# Editing a nanobody against a DUF559 domain-containing protein

The starting design is a 119-residue nanobody directed at a DUF559 domain-containing protein from Pseudomonadota. All structures and outcomes here come from computer prediction, and none has been tested experimentally.

Target sequence: MFTPFHPDMKLKAKSLRKNMTEPEKKLWFGYLRYAKAKFLRQKPIESYIVDFYCSSKKLVIELDGDSHFLTQEAINKDLKRDKILQEKYEIKVLRFLNSEVVSNFDGVCEEIERWIK

Starting design: EVQLVESGGGLVQPGGSLRLSCAASGRFDDANLIGWFRQAPGQEREFVALISSELRSTDYSDSAKGRFTISRDNAKNTVYLQMNSLKPEDTGVYFCAAFTIRLNLKPYWGQGTQVTVSS

In silico complex, binder last:
Amino acid sequence: MFTPFHPDMKLKAKSLRKNMTEPEKKLWFGYLRYAKAKFLRQKPIESYIVDFYCSSKKLVIELDGDSHFLTQEAINKDLKRDKILQEKYEIKVLRFLNSEVVSNFDGVCEEIERWIK
Amino acid sequence: EVQLVESGGGLVQPGGSLRLSCAASGRFDDANLIGWFRQAPGQEREFVALISSELRSTDYSDSAKGRFTISRDNAKNTVYLQMNSLKPEDTGVYFCAAFTIRLNLKPYWGQGTQVTVSS
């Protein structure tokens, strides 16, 4: 499925791939790069950059681990993005906390495996 | 669907304390976030406190730090907000909010409980 994006997002995505967080590195190098389905890192879609994307399964994986959910504005922004991805592109967003990746890595991988098998 | 029922609001004197409870029905996965927001008359709903079920980590607004404590009883699927040293500016409707985040972020809001701090 074609997922267009603004050209400026390409440069931003490249920078983000060079500056991955420690939980993102753990998930990518410890599981996603070896998963049965192919994932891309920091994939731009429209005006958004998603952490990990599998086009064959129409699946986004997002890691959140900061105070991002602590304001109504941040919650509303995530709701809007997830709604656009789902309604326009039929993309499902599977979200984990950074702490889950750190403290229950095997459980995170098992959950992702259920969606890509 | 998730239903949230707040209780524990009421009228209290400045300097007093209240303990709010939020009982949740339905199941949350381990990634659920639960918190409290409040709304004074004529103002926007504002963040007060948040707790993650997975991390047992907590966060507070600047106005709540040092006075309010959020806690969770996972066995009862209930979240508490202990409010100490209450001030008149804490007056408002306190809403419990839960966020299921595993598959597409989805918020759930309670009906609210009134807290009035007045002499």

Residues are numbered sequentially along each chain, not by an antibody scheme.

The binder's CDR3 runs along the target strand from Val93 to Leu97, while its Phe99, Leu105 and Pro107 rest against the helix carrying target Ile75 and Leu79. Binder Leu33 in CDR1 and Phe47 in the framework meet target loop residues Phe69 and Leu70. CDR2 lies beside target Ser99 and Glu100.

Each step edits the parent, meaning the best design so far. Edited residues always belong to the binder.

## Step 1: Leu33→Ser/Phe99→Tyr/Arg102→Asp

Leu33 touches target Phe69, and Phe99 touches Ile75. Arg102 lies against the target's Leu94, Phe96 and Glu111, hydrogen-bonds backbone to backbone with Arg95, and forms a salt bridge with Glu100.

With these edits, the binder is predicted to underperform the parent. No reliable pose emerges. Aspartate would bring a negative charge near two target glutamates, a plausible problem, though the other edits may contribute.

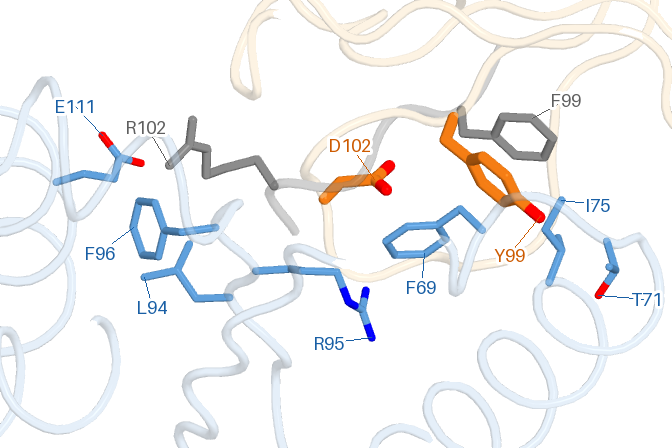
Arg102→Asp and Phe99→Tyr, overlaid on the parent's pose near target Ile75, Arg95 and Glu111, with old side chains gray, new ones orange and target residues blue. In every panel, a dashed line is a polar contact in that particular model; a bond that most other predictions lack is treated as absent in the text.

## Step 2: Leu55→Val

Leu55, in CDR2, rests on target Ser99.

Valine and leucine come out about equivalent in predicted binding, so the parent stays. Val55 still reaches Ser99, suggesting that this contact does not need the longer side chain.

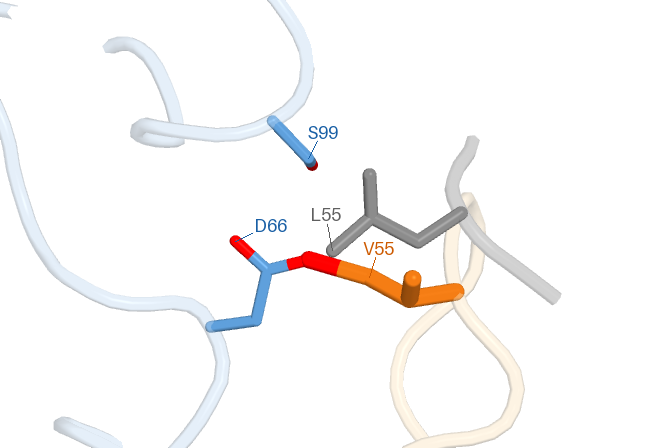
Leu55→Val beside target Asp66 and Ser99.

## Step 3: Leu105→Pro

Leu105, in CDR3, contacts target Phe69, Asp78 and Leu79, and its backbone hydrogen-bonds to Asp82.

Predicted binding drops, and the variant's placement is uncertain. Proline has no backbone NH to donate and restricts the loop's shape, so it probably disrupts the way this parent meets the helix.

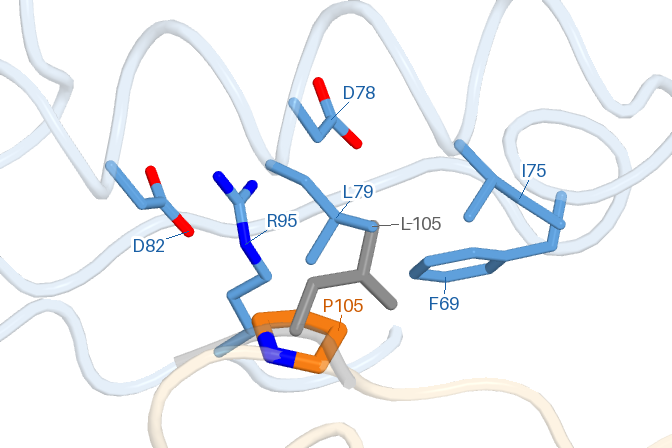
Leu105→Pro near target Phe69, Asp78, Leu79 and Asp82.

## Step 4: Leu33→Asn/Leu55→Asp/Arg102→Tyr

Leu33 meets target Phe69, Leu55 meets Ser99, and Arg102 pairs with Glu100.

Relative to the parent, these edits weaken the modelled association, leaving no dependable pose. Two nonpolar side chains turn polar and the salt bridge loses its positive partner, and any of these could matter.

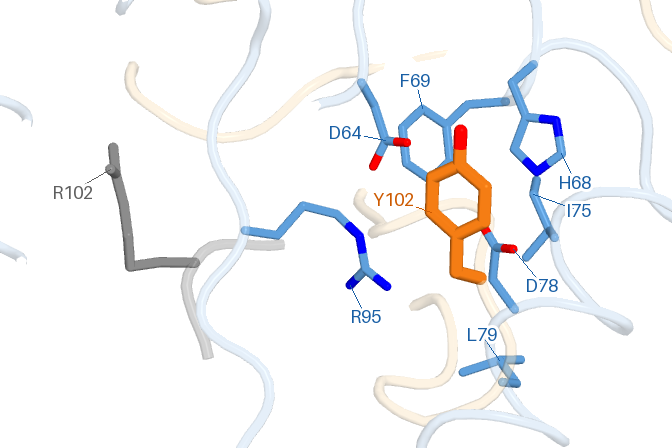
Arg102→Tyr, superimposed on the parent's pose, with target Phe69, Ile75 and Arg95.

## Step 5: Arg102→Gly

This edit removes the side chain that spans target Leu94 and Phe96 and reaches Glu100.

On its own, it appears to disfavor binding in the prediction, and no clear pose is found. Glycine can still make backbone hydrogen bonds, so the likely costs are lost packing, lost charge and a floppier loop.

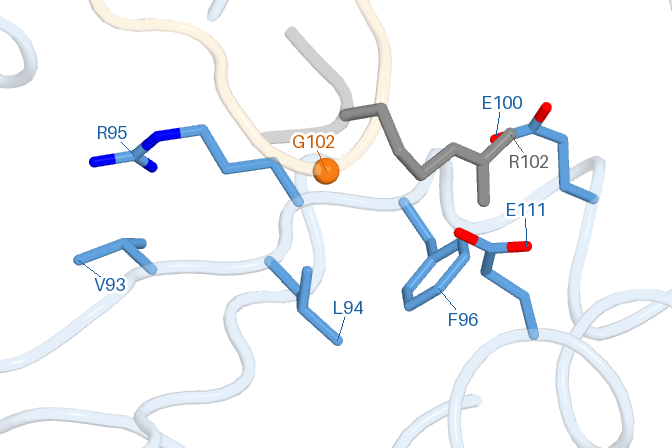
Arg102→Gly with target Leu94, Phe96, Glu100 and Glu111.

## Step 6: Ser52→Leu/Phe99→Leu/Arg102→Tyr

Ser52, in CDR2, only grazes target Leu97. Phe99 sits on Ile75, and Arg102 lies along the target strand.

This variant is expected to bind less well than the parent, and its position is unresolved. Tyrosine offers bulk but no positive charge for target Glu100. That could suffice as an explanation, so the two leucines cannot be judged.

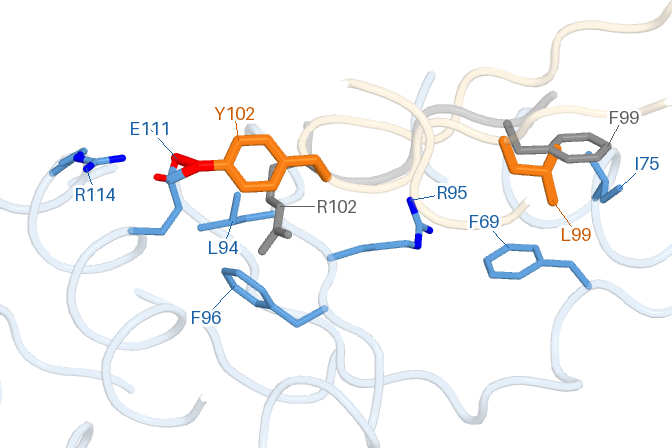
Arg102→Tyr and Phe99→Leu near target Ile75, Leu94 and Phe96.

## Step 7: Arg102→Gln/Leu103→Tyr/Asn104→Arg

Next to Arg102 and its salt bridge, Leu103 contacts target Lys92 and Trp115. Asn104 hydrogen-bonds to target Gln86 and the Val93 backbone.

Against the parent, predicted binding is weaker, with no trustworthy pose. Moving the arginine two places along evidently fails to compensate, perhaps because the whole strand-facing segment changes at once.

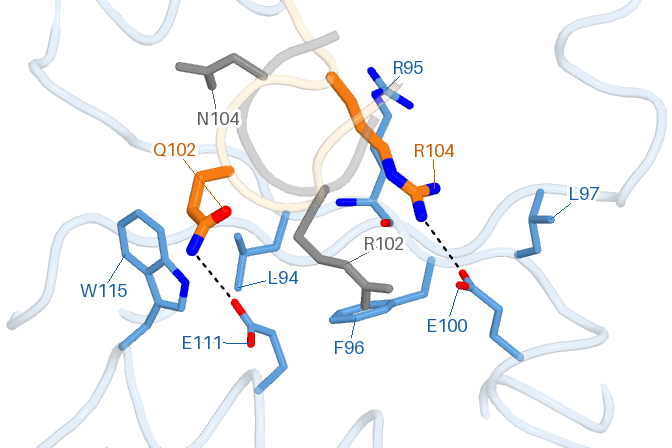
Asn104→Arg and Arg102→Gln near target Leu94, Glu100 and Trp115.

## Step 8: Phe99→Arg/Arg102→Tyr/Asn104→Gln

The original residues engage target Ile75, Glu100 and Val93, respectively.

Computed binding falls, and the binder again has no convincing placement. Besides giving up the salt bridge, the variant puts a charge where a ring met nonpolar Ile75, and the two effects cannot be separated.

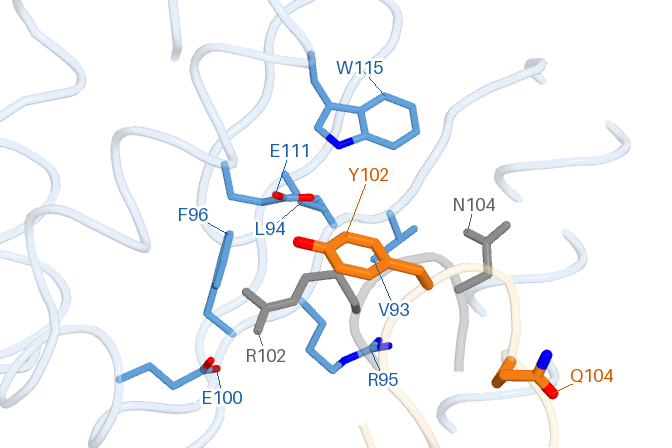
Arg102→Tyr and Asn104→Gln, laid over the parent's pose by target Val93, Phe96 and Glu100.

## Step 9: Ser52→Val/Leu55→Val/Pro107→Arg

Ser52 brushes target Leu97, Leu55 touches Ser99, and Pro107 in CDR3 rests on Leu79.

Together, the edits greatly strengthen the predicted association, and this variant becomes the parent. Val52 nestles against target Asp66 and Leu97, while Val55 touches Ser99 and Ser103. Arg107 hydrogen-bonds to target Gln72 and lies along Ile75.

Elsewhere, binder Phe99 gains target Phe69, and binder Leu103 trades Lys92 for Leu94. Binder Asn104 loses its backbone pairing with Val93, and binder Leu105 leaves Asp78. Since Leu55→Val was neutral alone, fuller packing at 52 and longer reach at 107 are the likelier causes, though neither is isolated.

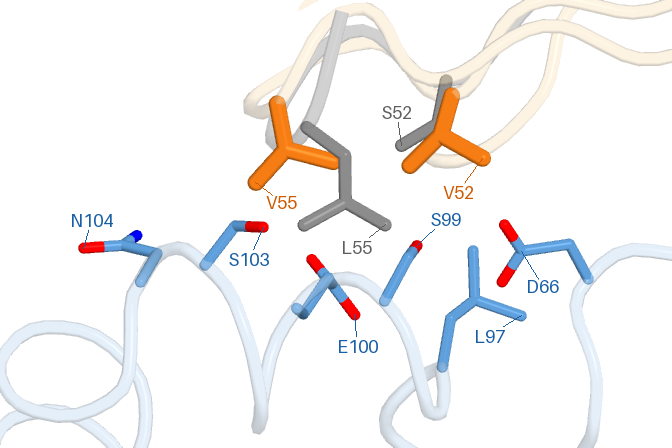
Leu55→Val and Ser52→Val near target Asp66, Leu97, Ser99 and Ser103, with the old binder laid onto the new pose.

## Step 10: Ile101→Glu

Ile101, in CDR3, sits among target Phe69, Arg95 and Leu97.

This single edit appears to disfavor predicted binding strongly, and no credible pose remains. Nearby Arg95 might seem to invite an acid, but burying a carboxylate between phenylalanine and leucine probably costs more than any charge pairing returns.

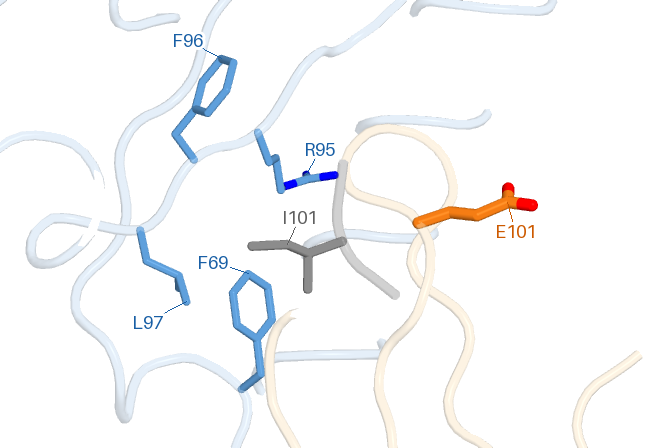
Ile101→Glu, placed on the parent's pose among target Phe69, Arg95 and Leu97.

## Step 11: Val55→Thr/Ser57→Lys/Arg107→Ser

Val55 touches target Ser99 and Ser103, and Ser57 in CDR2 hydrogen-bonds to Asp66. Arg107 engages Gln72 and Ile75.

With these edits, the binder is predicted to fall short of the parent. Lys57 forms a salt bridge with target Asp66, but Thr55 only skims Ser99 and Ser107 only skims Leu79. Binder Leu50 also loses target Leu70. The new charge pair and some restored CDR3 backbone bonds apparently do not repay the lost packing and Gln72 bond.

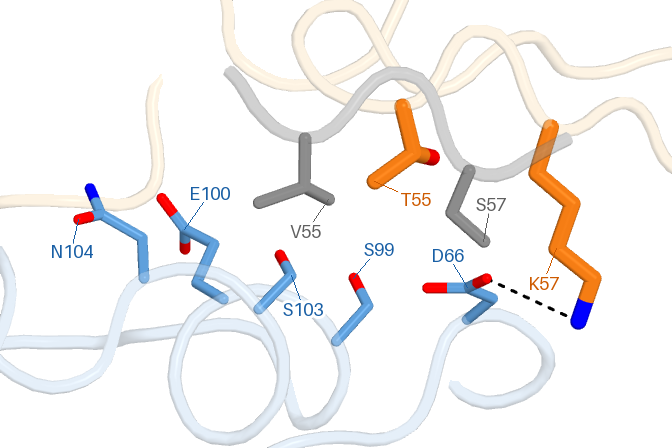
Val55→Thr and Ser57→Lys near target Asp66, Ser99 and Ser103.

## Step 12: Leu33→Arg/Arg102→Phe/Leu103→His

In this parent, Leu33 contacts target Leu97 and Leu103 contacts Leu94 and Trp115. Arg102 retains its bonds to Arg95 and Glu100.

Predicted binding is far weaker than the parent's, without a usable pose. Phenylalanine cannot form the salt bridge, and both leucines give way to polar residues at nonpolar contacts, so the damage may be cumulative.

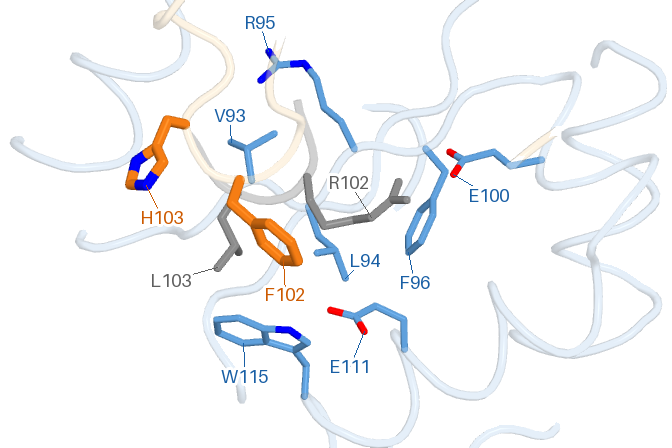
Arg102→Phe and Leu103→His, overlaid on the parent's pose near target Leu94, Glu100 and Trp115.

## Step 13: Phe99→Val

Phe99 now leans on target Phe69.

Modelled binding stays about level, and the parent is kept. Val99 preserves that contact, and binder Arg107 adds a hydrogen bond to the target's Leu70 backbone. An aromatic ring seems unnecessary here.

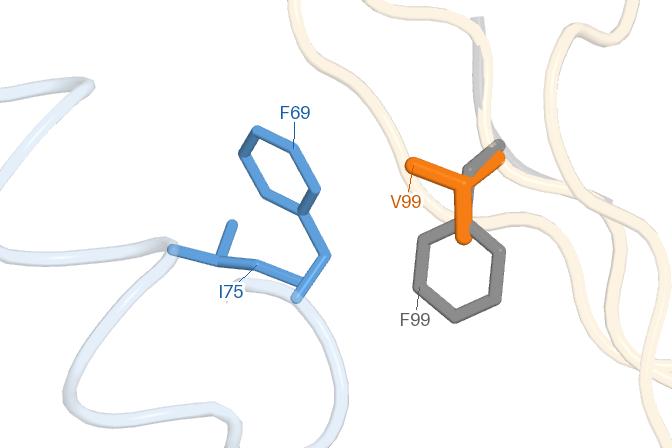
Phe99→Val beside target Phe69 and Ile75.

## Step 14: Val55→Met/Phe99→Tyr/Arg107→Asn

Val55 meets target Ser99 and Ser103, Phe99 meets Phe69, and Arg107 reaches Gln72 and Ile75.

Relative to the parent, the combination weakens the predicted association. Met55 extends to target Glu100, Ser103 and Asn104, Tyr99 moves to Ile75, and Asn107 makes only glancing contact. Binder Val52 and Ser57 both lose target Asp66, and binder Leu50 loses Leu70. Methionine may displace CDR2, or asparagine may be too short to hold the helix.

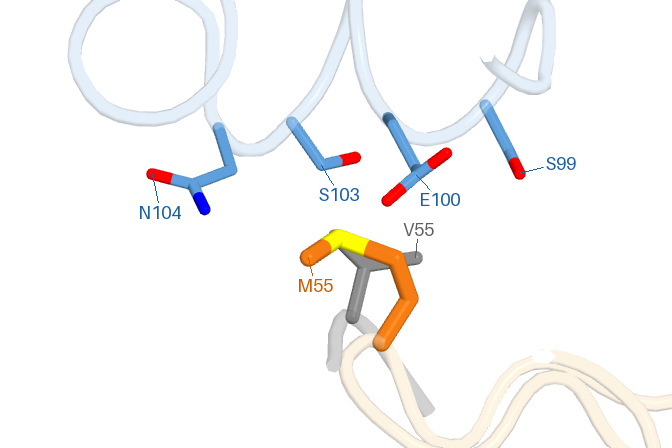
Val55→Met with target Ser99, Glu100, Ser103 and Asn104.

## Step 15: Leu50→Thr/Arg102→Ile/Arg107→Lys

Leu50, in CDR2, covers target Asp66, Ser67 and Leu70. Arg102 pairs with Glu100, and Arg107 bonds to Gln72.

These edits appear highly unfavorable to predicted binding, and no pose can be trusted. Losing Arg102 fits the earlier pattern, while threonine would cover less of the target loop. Whether lysine could serve at 107 remains open.

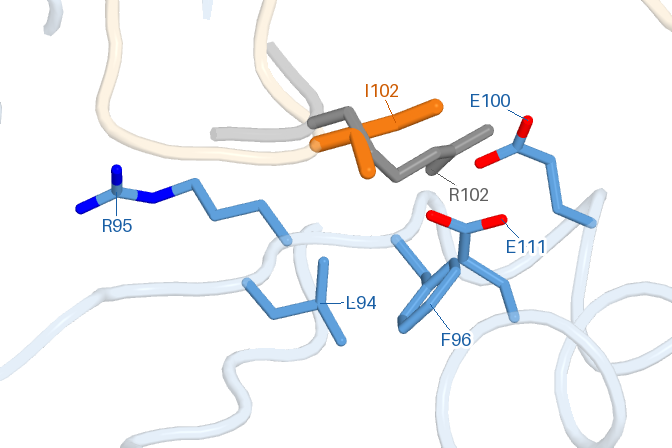
Arg102→Ile near target Leu94, Phe96 and Glu100.

## Step 16: Val52→Met

Val52 fits against target Asp66 and Leu97.

With methionine, the binder is expected to lag far behind the parent. Met52 touches the same two residues, but the pose shifts. Binder Leu33 loses target Leu97, and binder Val55 loses Ser99 and Ser103, although CDR3 regains some contacts. The longer side chain probably overfills the space and pushes its neighbors away.

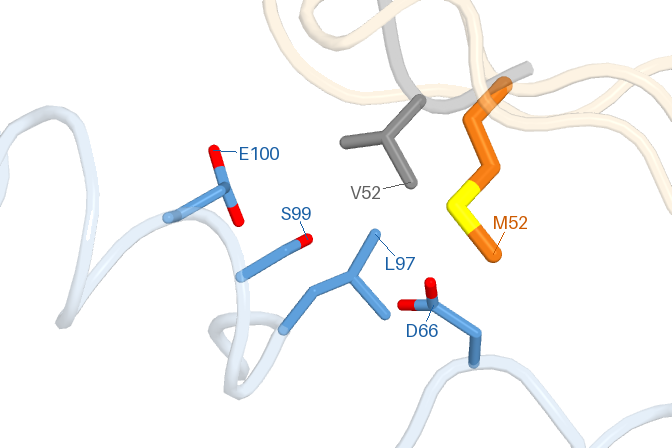
Val52→Met near target Asp66, Leu97 and Ser99.

## Step 17: Leu105→Pro

In the current parent, Leu105 contacts target Phe69, Ile75 and Leu79.

Proline versus leucine is stronger in predicted binding, and the edit is carried forward. Pro105 sits against target Phe69 and Arg95. Binder Arg107 gains packing on Gln72 and a hydrogen bond to the Leu70 backbone.

The same edit lowered predicted binding in step 3, when the backbone at 105 was bonded to target Asp82. This parent lacks that bond, so proline probably sacrifices less and may steady the loop. An edit's value can depend on its background.

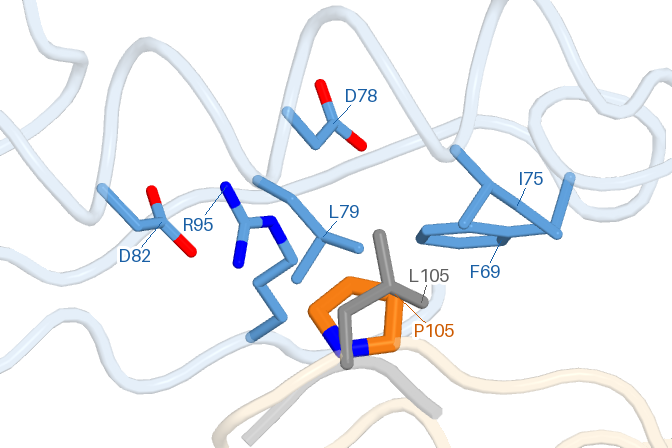
Leu105→Pro near target Phe69, Ile75, Leu79 and Arg95.

## The final design

The best design carries Ser52→Val/Leu55→Val/Leu105→Pro/Pro107→Arg. It is predicted to bind far better than the start, with moderate confidence in the modelled interface.

Final sequence: EVQLVESGGGLVQPGGSLRLSCAASGRFDDANLIGWFRQAPGQEREFVALIVSEVRSTDYSDSAKGRFTISRDNAKNTVYLQMNSLKPEDTGVYFCAAFTIRLNPKRYWGQGTQVTVSS

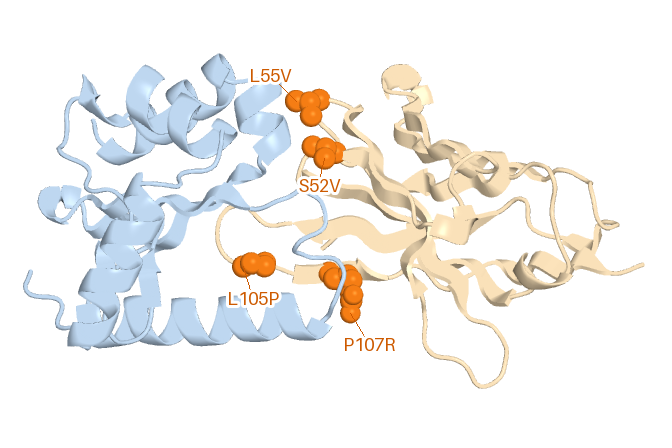
The whole final complex, with the target pale blue, the binder pale orange and side chains that differ from the start as orange spheres.

## What this target wants from a binder

The predictions favor a CDR3 anchored on the target strand. Binder position 101 suits a hydrophobic residue between target Phe69 and Leu97. Arginine at 102 covers target Leu94 and Phe96 and pairs with Glu100, and every variant lacking it fares worse, although only glycine is tried alone. Leucine at 103 extends the packing to target Trp115.

Around that anchor, the favored design has leucines at binder positions 33 and 50, a compact valine at 52, and valine at 55, where leucine does about as well in the starting design. Position 99 accepts phenylalanine or valine. Arginine at 107 reaches target Gln72 and the Leu70 backbone, though its contribution is never isolated.

The predictions argue against an acid at 101, replacing Arg102, methionine at 52 and, less certainly, short polar residues at 107. They favor proline at 105 only in the later background, where that backbone no longer bonds to target Asp82.